# Substitutions in a minibinder against a bacterial isochorismatase family protein

Target, an isochorismatase family protein: MTTENTQLVILDIQGKLSQIVYKSEEVLHNSRILIEGSKLLELPIIWVEQMPDKLGTTHPVIAEILEGKTSVKKSSFSAWSNAEFRKELRANNCKHVLLIGIETHICIYQTALDLLAEGYEVSVIADAVSSRTESNKLIGLTMLRDAGATLLSTEAALFALLRTAEHPQFKEIARLVK

Starting binder: GVEEMKEKTRKYAEELMESAKEKGEDEAYQFLKDIKDDLDNNDFDMDELKDLYQAVWLLKYFWEL

Backbone model:
């Protein structure tokens, strides 16, 4: 996993569900850190929303740092089923995919399975995903690991991309996670 | 048929509007009302109606209605 071969995918952080998932404030906080860190490291970012015209848009805390981007709008649980998503993902030409969003056991799980089947390497950021219940989050993480995804924390992912304290963005990234 | 699916979707949206109002979920109420108004004022094919039905179901789920 390098800054040159890694892209970030953000799934469905929307509506009241984004406020009531298990440890929602932590998920929003870590998602924000990872998105800002990804921008500093110049990773491609794919922003995905579930039917935002009908279900509401992405939580403001996340949407404000995605200003200038246009979301991919899906009606499927897996983002891979959406043709625009597949086109953008392939155009980025990055084999490593970082996944954040909700719910761990539904949209995250089904998207990760499709990506793994297509030959992508998938890392799920365990402190930036969640489900309505702790039980479904833990079940979802177990299923993801069993399927061949790597589980990382936000900090672990950012430091794995940095590789060394000599990286030009080290101080900025260290400030985000502090 | 189309008319049956349209009526099913409208009724479901109306039931959830009542729930949203009772729970003080103004934003969910408005999304449901917009779907109901669209159903009342437009024609849709079966695929579009299935998408609208899914949206109503997801509003119930996302907002705990």
């Amino acid at each position: 996993m390098t800054t040159e071969n890694t892209q970030l995918v953000i799934l469905d952080i929307q509506g009241k569900l984004s406020q009531i998932v298990y440890k929602s404030e932590e998920v929003l906080h870590n998602s924000r850190i990872l998105i800002e860190g990804s921008k500093l490291l110049e990773l491609p970012i794919i922003w995905v929303e579930q039917m935002p015209d009908k279900l509401g848009t992405t939580h403001p805390v996340i949407a404000e740092i995605l200003e200038g981007k246009t979301s991919v709008k899906k009606s499927s649980f897996s983002a891979w089923s959406n043709a625009e998503f597949r086109k953008e993902l392939r155009a980025n030409n990055c084999k490593h995919v970082l996944l954040i969003g909700i719910e761990t056991h539904i949209c995250i799980y089904q998207t990760a399975l499709d990506l793994l089947a297509e030959g992508y390497e998938v890392s799920v950021i365990a402190d930036a995903v969640s489900s309505r219940t702790e039980s479904n989050k833990l079940i979802g993480l177990t299923m993801l690991r069993d399927a061949g995804a790597t589980l990382l924390s936000t900090e672990a992912a950012l430091f794995a991309l940095l590789r060394t304290a000599e990286h030009p963005q080290f101080k900025e990234i260290a400030r985000l996670v502090k | 048929g189309v008319e049956e699916m349209k009526e099913k979707t409208r009724k479901y949206a109306e039931e959830l509007m009542e729930s949203a109002k009772e729970k003080g979920e103004d934003e969910a109420y408005q999304f449901l009302k917009d779907i109901k108004d669209d159903l009342d004022n437009n024609d849709f094919d079966m695929d579009e109606l299935k998408d609208l039905y899914q949206a109503v179901w997801l509003l119930k789920y996302f907002w705990e209605l």

All structures and outcomes here come from computational prediction, not from an assay.

## Step 1

What does Q54N/F62I/W63Y do in the binder's third helix? It is predicted to be strongly beneficial and becomes the best design so far. I62 rests against target K16 and L17, giving up F62's backbone hydrogen bond to L17 and contact with L55, while Y63 stays on K16. N54 loses target M51 and S75, but binder D51 gains a hydrogen bond to S75. These contacts do not readily explain so large a gain.

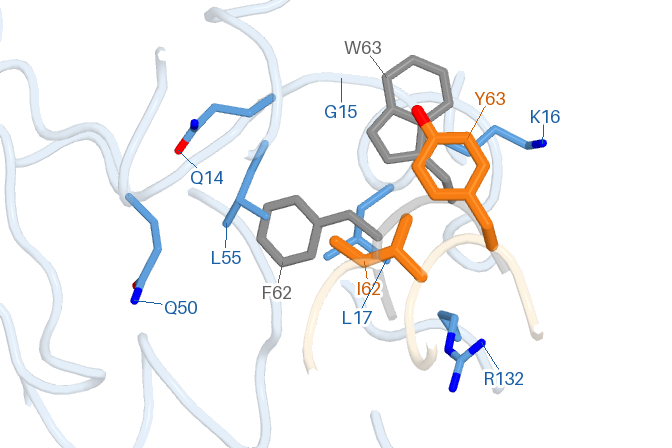
F62I/W63Y near target K16 and L17, with old side chains gray, new ones orange and target residues blue. The close-ups each come from a single predicted structure, whose polar contacts are dashed; the text counts only contacts that most of the models share.

## Step 2

How does E27Q/I62F/E64N fare? The combination is predicted to be strongly deleterious, and the binder cannot be placed reliably. Removing E64's salt bridge to target R132, or restoring a bulky ring beside target K16 and L17, may contribute. Binder E27 only grazes K16 beforehand.

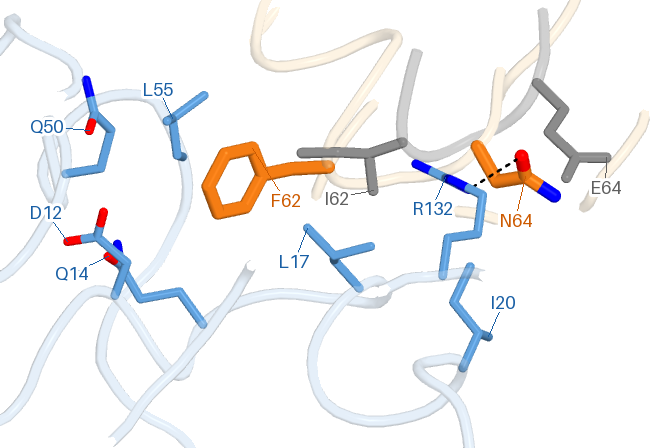
I62F/E64N near target L17, I20 and R132.

## Step 3

What about D51H/A55Y/I62T, all in helix 3? These are predicted to be highly deleterious, leaving the binding mode uncertain. Tyrosine may not fit where A55 meets target M51 and K54. The other substitutions replace the aspartate bonded to target S75 and weaken the hydrophobic character facing target L17.

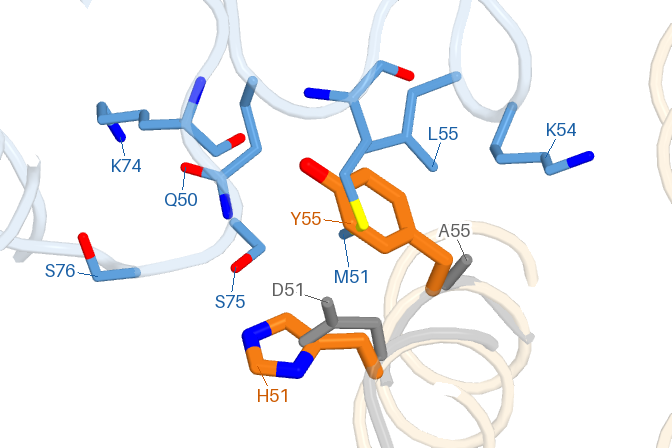
D51H/A55Y overlaid on the earlier pose, near target M51, K54 and S75.

## Step 4

What follows from E25H/F31K/D38Y, in helix 2 and the preceding loop? The change is predicted to be deleterious. Salt bridges from E25 to target K16 and from D38 to target K54 disappear, and K31 only skims the target's K54–G56 stretch, which F31 covers. Poorer charge pairing is a plausible cause.

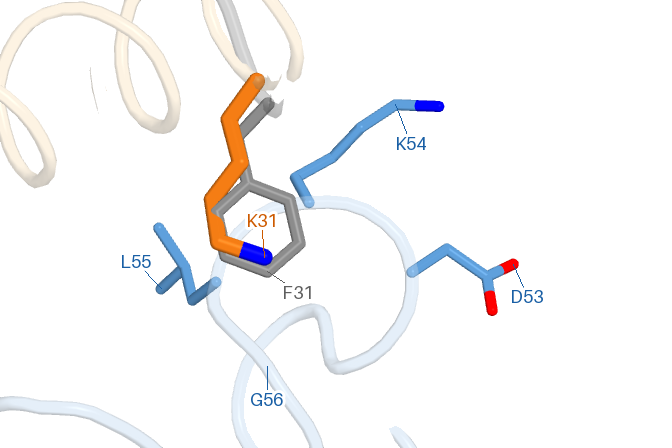
F31K beside target K54, L55 and G56.

## Step 5

How does helix 3 respond to L59E/Y61W/Y63A? The effect is predicted to be severely deleterious, with no dependable arrangement of the complex. Possible reasons include a charge facing hydrophobic target L55, loss of Y61's hydrogen bond to target E103, and too little side chain at binder position 63 to meet target K16.

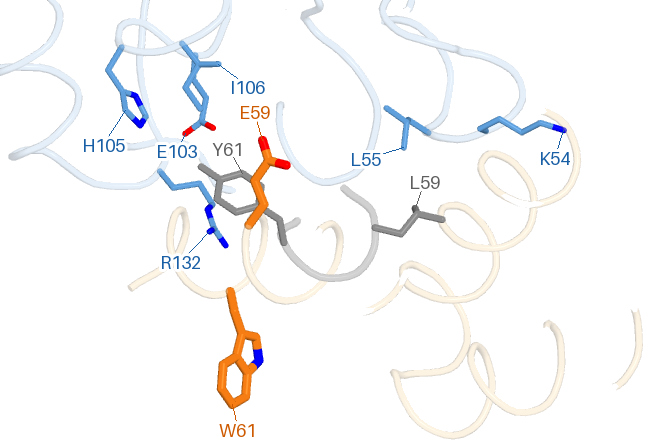
L59E/Y61W overlaid on the earlier pose, near target L55, E103 and R132.

## Step 6

Does D51H/Y63S help or hurt? The pair is predicted to be strongly deleterious, and the binder's placement is unresolved. It replaces both the acid bonded to target S75 and the ring lying against target K16. D51H also appears in step 3, but neither step isolates it.

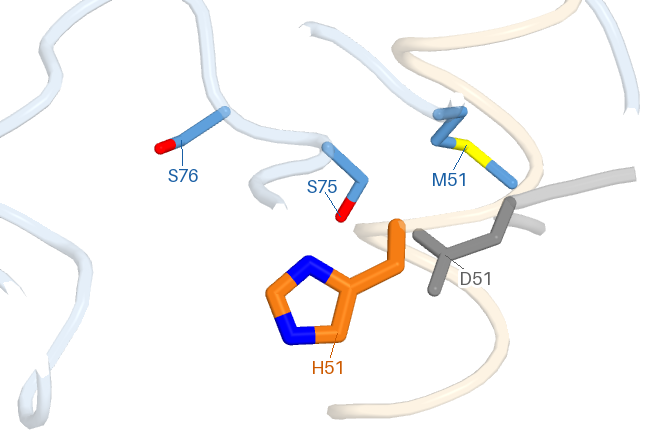
D51H near target M51, S75 and S76.

## Step 7

What happens with L52Q/Y61D in helix 3? It is predicted to be neutral and is not kept. D61 loses tyrosine's hydrogen bond to target E103, retains the backbone bond to target R132, and takes over from binder E64 as that arginine's salt-bridge partner. These effects may offset each other. Binder position 52 stays peripheral.

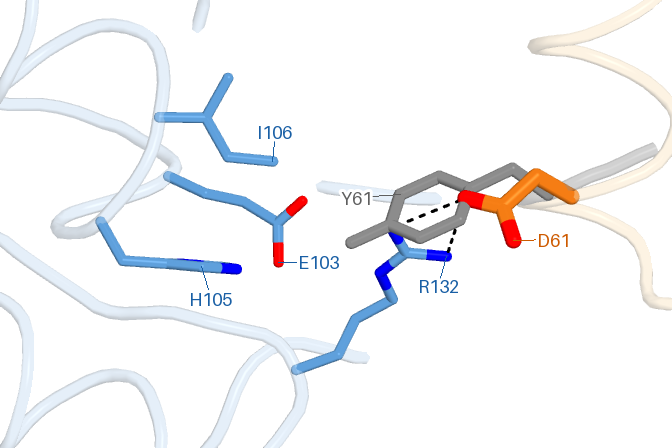
Y61D near target E103 and R132.

## Step 8

Where does E27Q/F31E/I62S lead? It is predicted to be markedly deleterious, and no trustworthy complex emerges. Polar side chains replace F31, on target K54–G56, and I62, on target K16 and L17. Losing both hydrophobic patches together may be too costly.

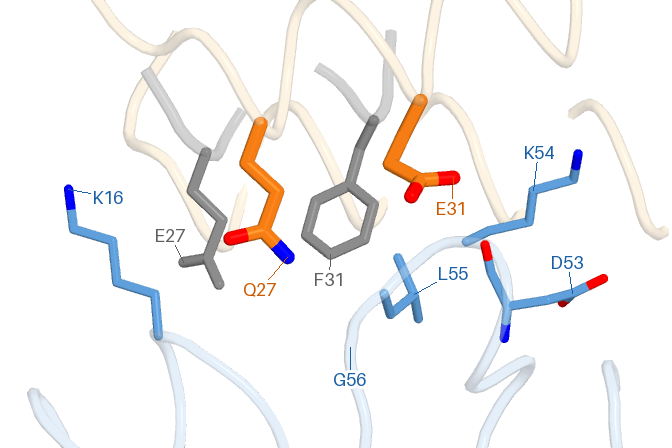
E27Q/F31E near target K16, K54 and L55.

## Step 9

How does F31K/L52I/L59I compare? This trio is predicted to be neutral, so the step 1 design stays. K31 and I59 sit more loosely on target L55 than their predecessors, and I52 has no lasting contact. F31 therefore seems dispensable, which points toward the lost acids as the trouble in step 4.

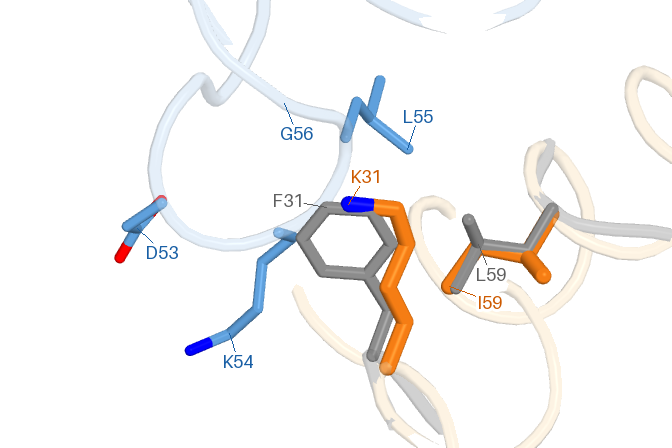
F31K/L59I beside target K54 and L55.

## Step 10

What comes of I35A/Y61R/I62L? Together they are predicted to be strongly deleterious, leaving the binder's position in doubt. Alanine shortens the helix 2 side chain resting on target K54, arginine brings positive charge toward target R132, and leucine changes the shape facing target L17. Any could contribute.

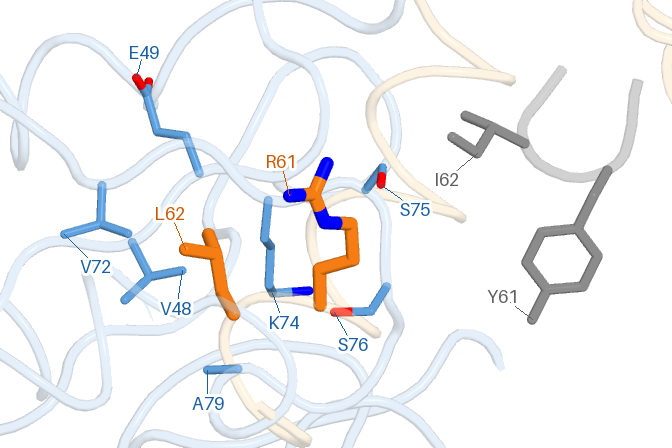
Y61R/I62L overlaid on the earlier pose, with target E49, K74 and S75 among the residues drawn.

## Step 11

And F31R/D38E/L59I? This set is predicted to be beneficial and is carried forward. E38 preserves the salt bridge to target K54, while R31 and I59 only brush target K54 and L55. The longer glutamate may reach the lysine more comfortably, but no new contact accounts for the gain.

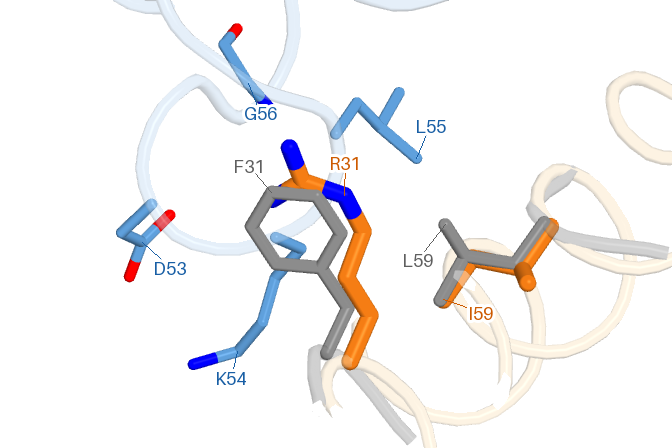
F31R/L59I beside target K54, L55 and G56.

## Step 12

What is the effect of D51E/L58E/Y63W? It is predicted to be neutral and is set aside. E51 still bonds to target S75, and W63 still lies against target K16. E58 keeps target L55 and trades target F77 for M51 and a hydrogen bond to Q50, which may explain why a charge is tolerated here.

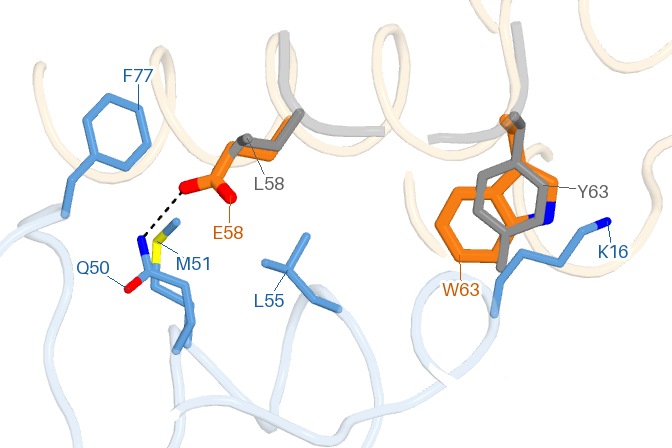
L58E/Y63W near target K16, Q50, L55 and F77.

## Step 13

How does helix 2 take R31Q/E38R? The pair is predicted to be highly deleterious. R38 puts a positive charge beside target K54 in place of a salt bridge, and binder I35 loses contact with that lysine. Since Q31 is as marginal as R31, the charge reversal is the likelier cause.

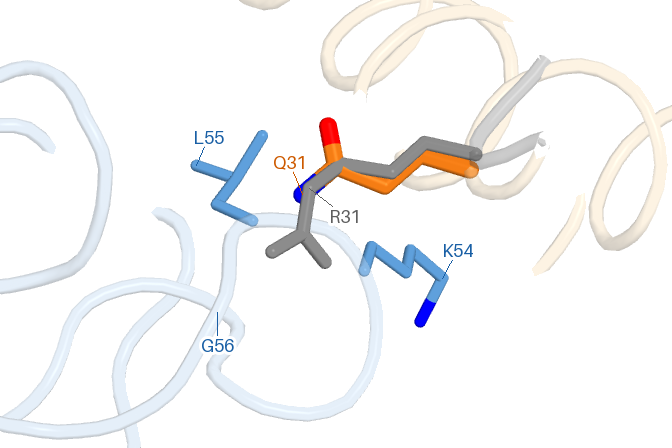
R31Q beside target K54, L55 and G56.

## Step 14

What does N54Q/E64R bring? It is predicted to be beneficial, giving a new best design so far. The restored Q54 hydrogen-bonds to the backbone of target S75, apparently beyond asparagine's reach. That may outweigh two apparent costs: R64 faces target R132 with like charge instead of a salt bridge, and binder E25 loses its bridge to target K16.

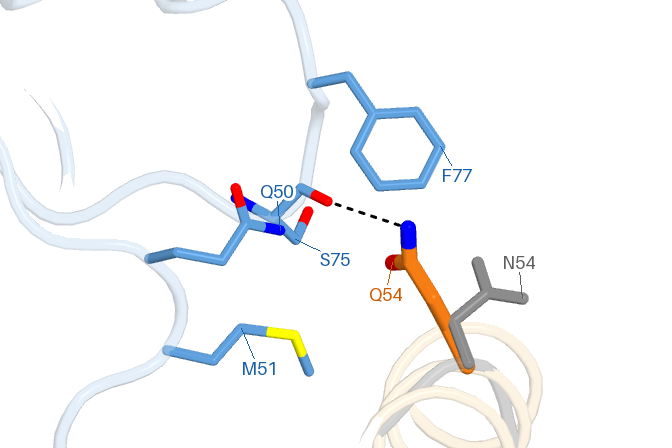
N54Q near target M51, S75 and F77.

## Step 15

Which way does Q54R/Y63E/R64K go? It is predicted to be strongly deleterious. R54 touches target M51 but loses the bond to S75, while K64 remains near target R132. Binder E63 and E25 both gain salt bridges to target K16, which apparently cannot make up for losing the glutamine or the aromatic ring.

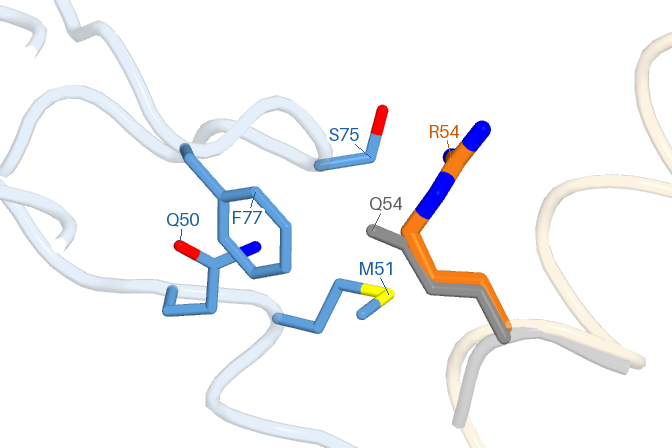
Q54R near target M51 and S75.

## Step 16

What if the binder carries R31V/E38H/A55L? The result is predicted to be severely deleterious, without a reliable binding geometry. Histidine removes the acid paired with target K54, and leucine may crowd target M51 and K54, as tyrosine might in step 3.

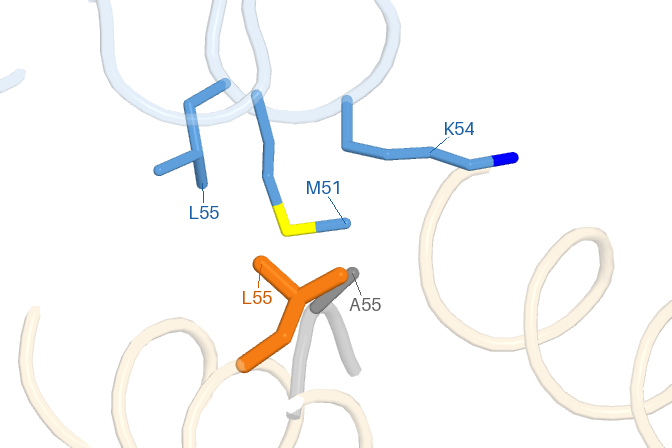
A55L near target M51, K54 and L55.

## Step 17

How does L52R/R64P turn out? These substitutions are predicted to be deleterious. P64 removes the like charge near target R132 but makes no steady contact. R52 presses a positive charge against target K54, so repulsion may be responsible, echoing step 13.

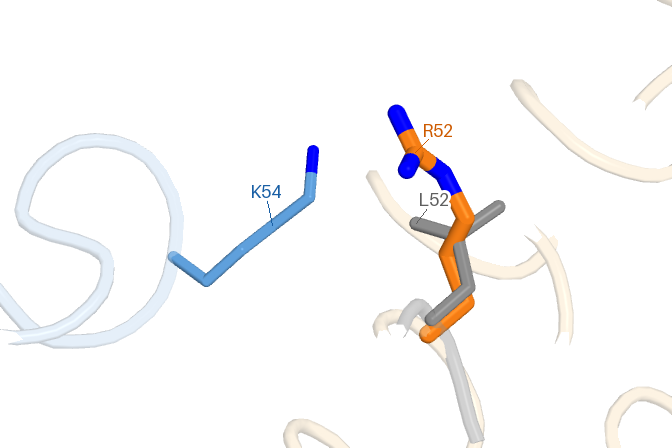
L52R beside target K54.

## Step 18

What results from D51F/I59V/R64W? It is predicted to be deleterious. F51 spreads over target M51, K54 and S75 but loses the hydrogen bond, W64 leans on target R132, and V59 remains marginal. Binder I35 and A55 lose contact with target K54 and M51, respectively, suggesting that added bulk disturbs the fit.

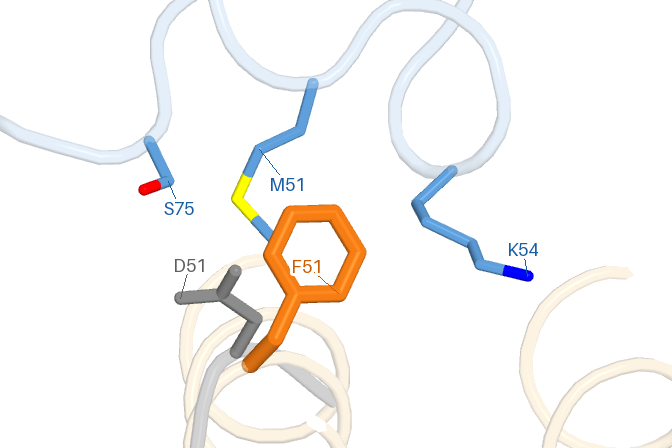
D51F near target M51, K54 and S75.

## What the target wants

The best design overall comes from step 14 and carries F31R/D38E/L59I/F62I/W63Y/E64R, a set predicted to be strongly beneficial relative to the start.

Final binder: GVEEMKEKTRKYAEELMESAKEKGEDEAYQRLKDIKDELDNNDFDMDELKDLYQAVWLIKYIYRL

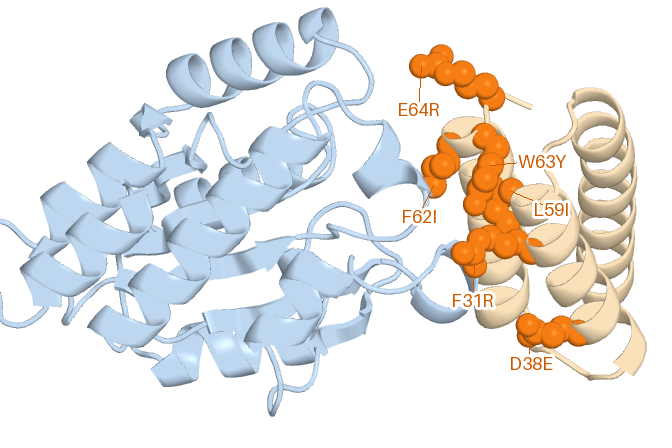
The final complex, with the target pale blue, the binder pale orange and side chains differing from the start as orange spheres.

Around target K54, the predictions favor an acid at binder position 38, hydrophobic I35 and a small residue at 55. At target S75, they favor hydrogen bonds from an acid at binder position 51 and glutamine at 54. Against target K16 and L17, they favor isoleucine at 62 and an aromatic ring at 63. Binder Y61 links target E103 and R132, though aspartate appears tolerated, and binder positions 31 and 58 can accept some polar side chains.

The predictions disfavor positive charge at binder positions 38 and 52, bulk at 55, rings at 51 and replacing I62. Because every step combines substitutions, each of these preferences remains an inference.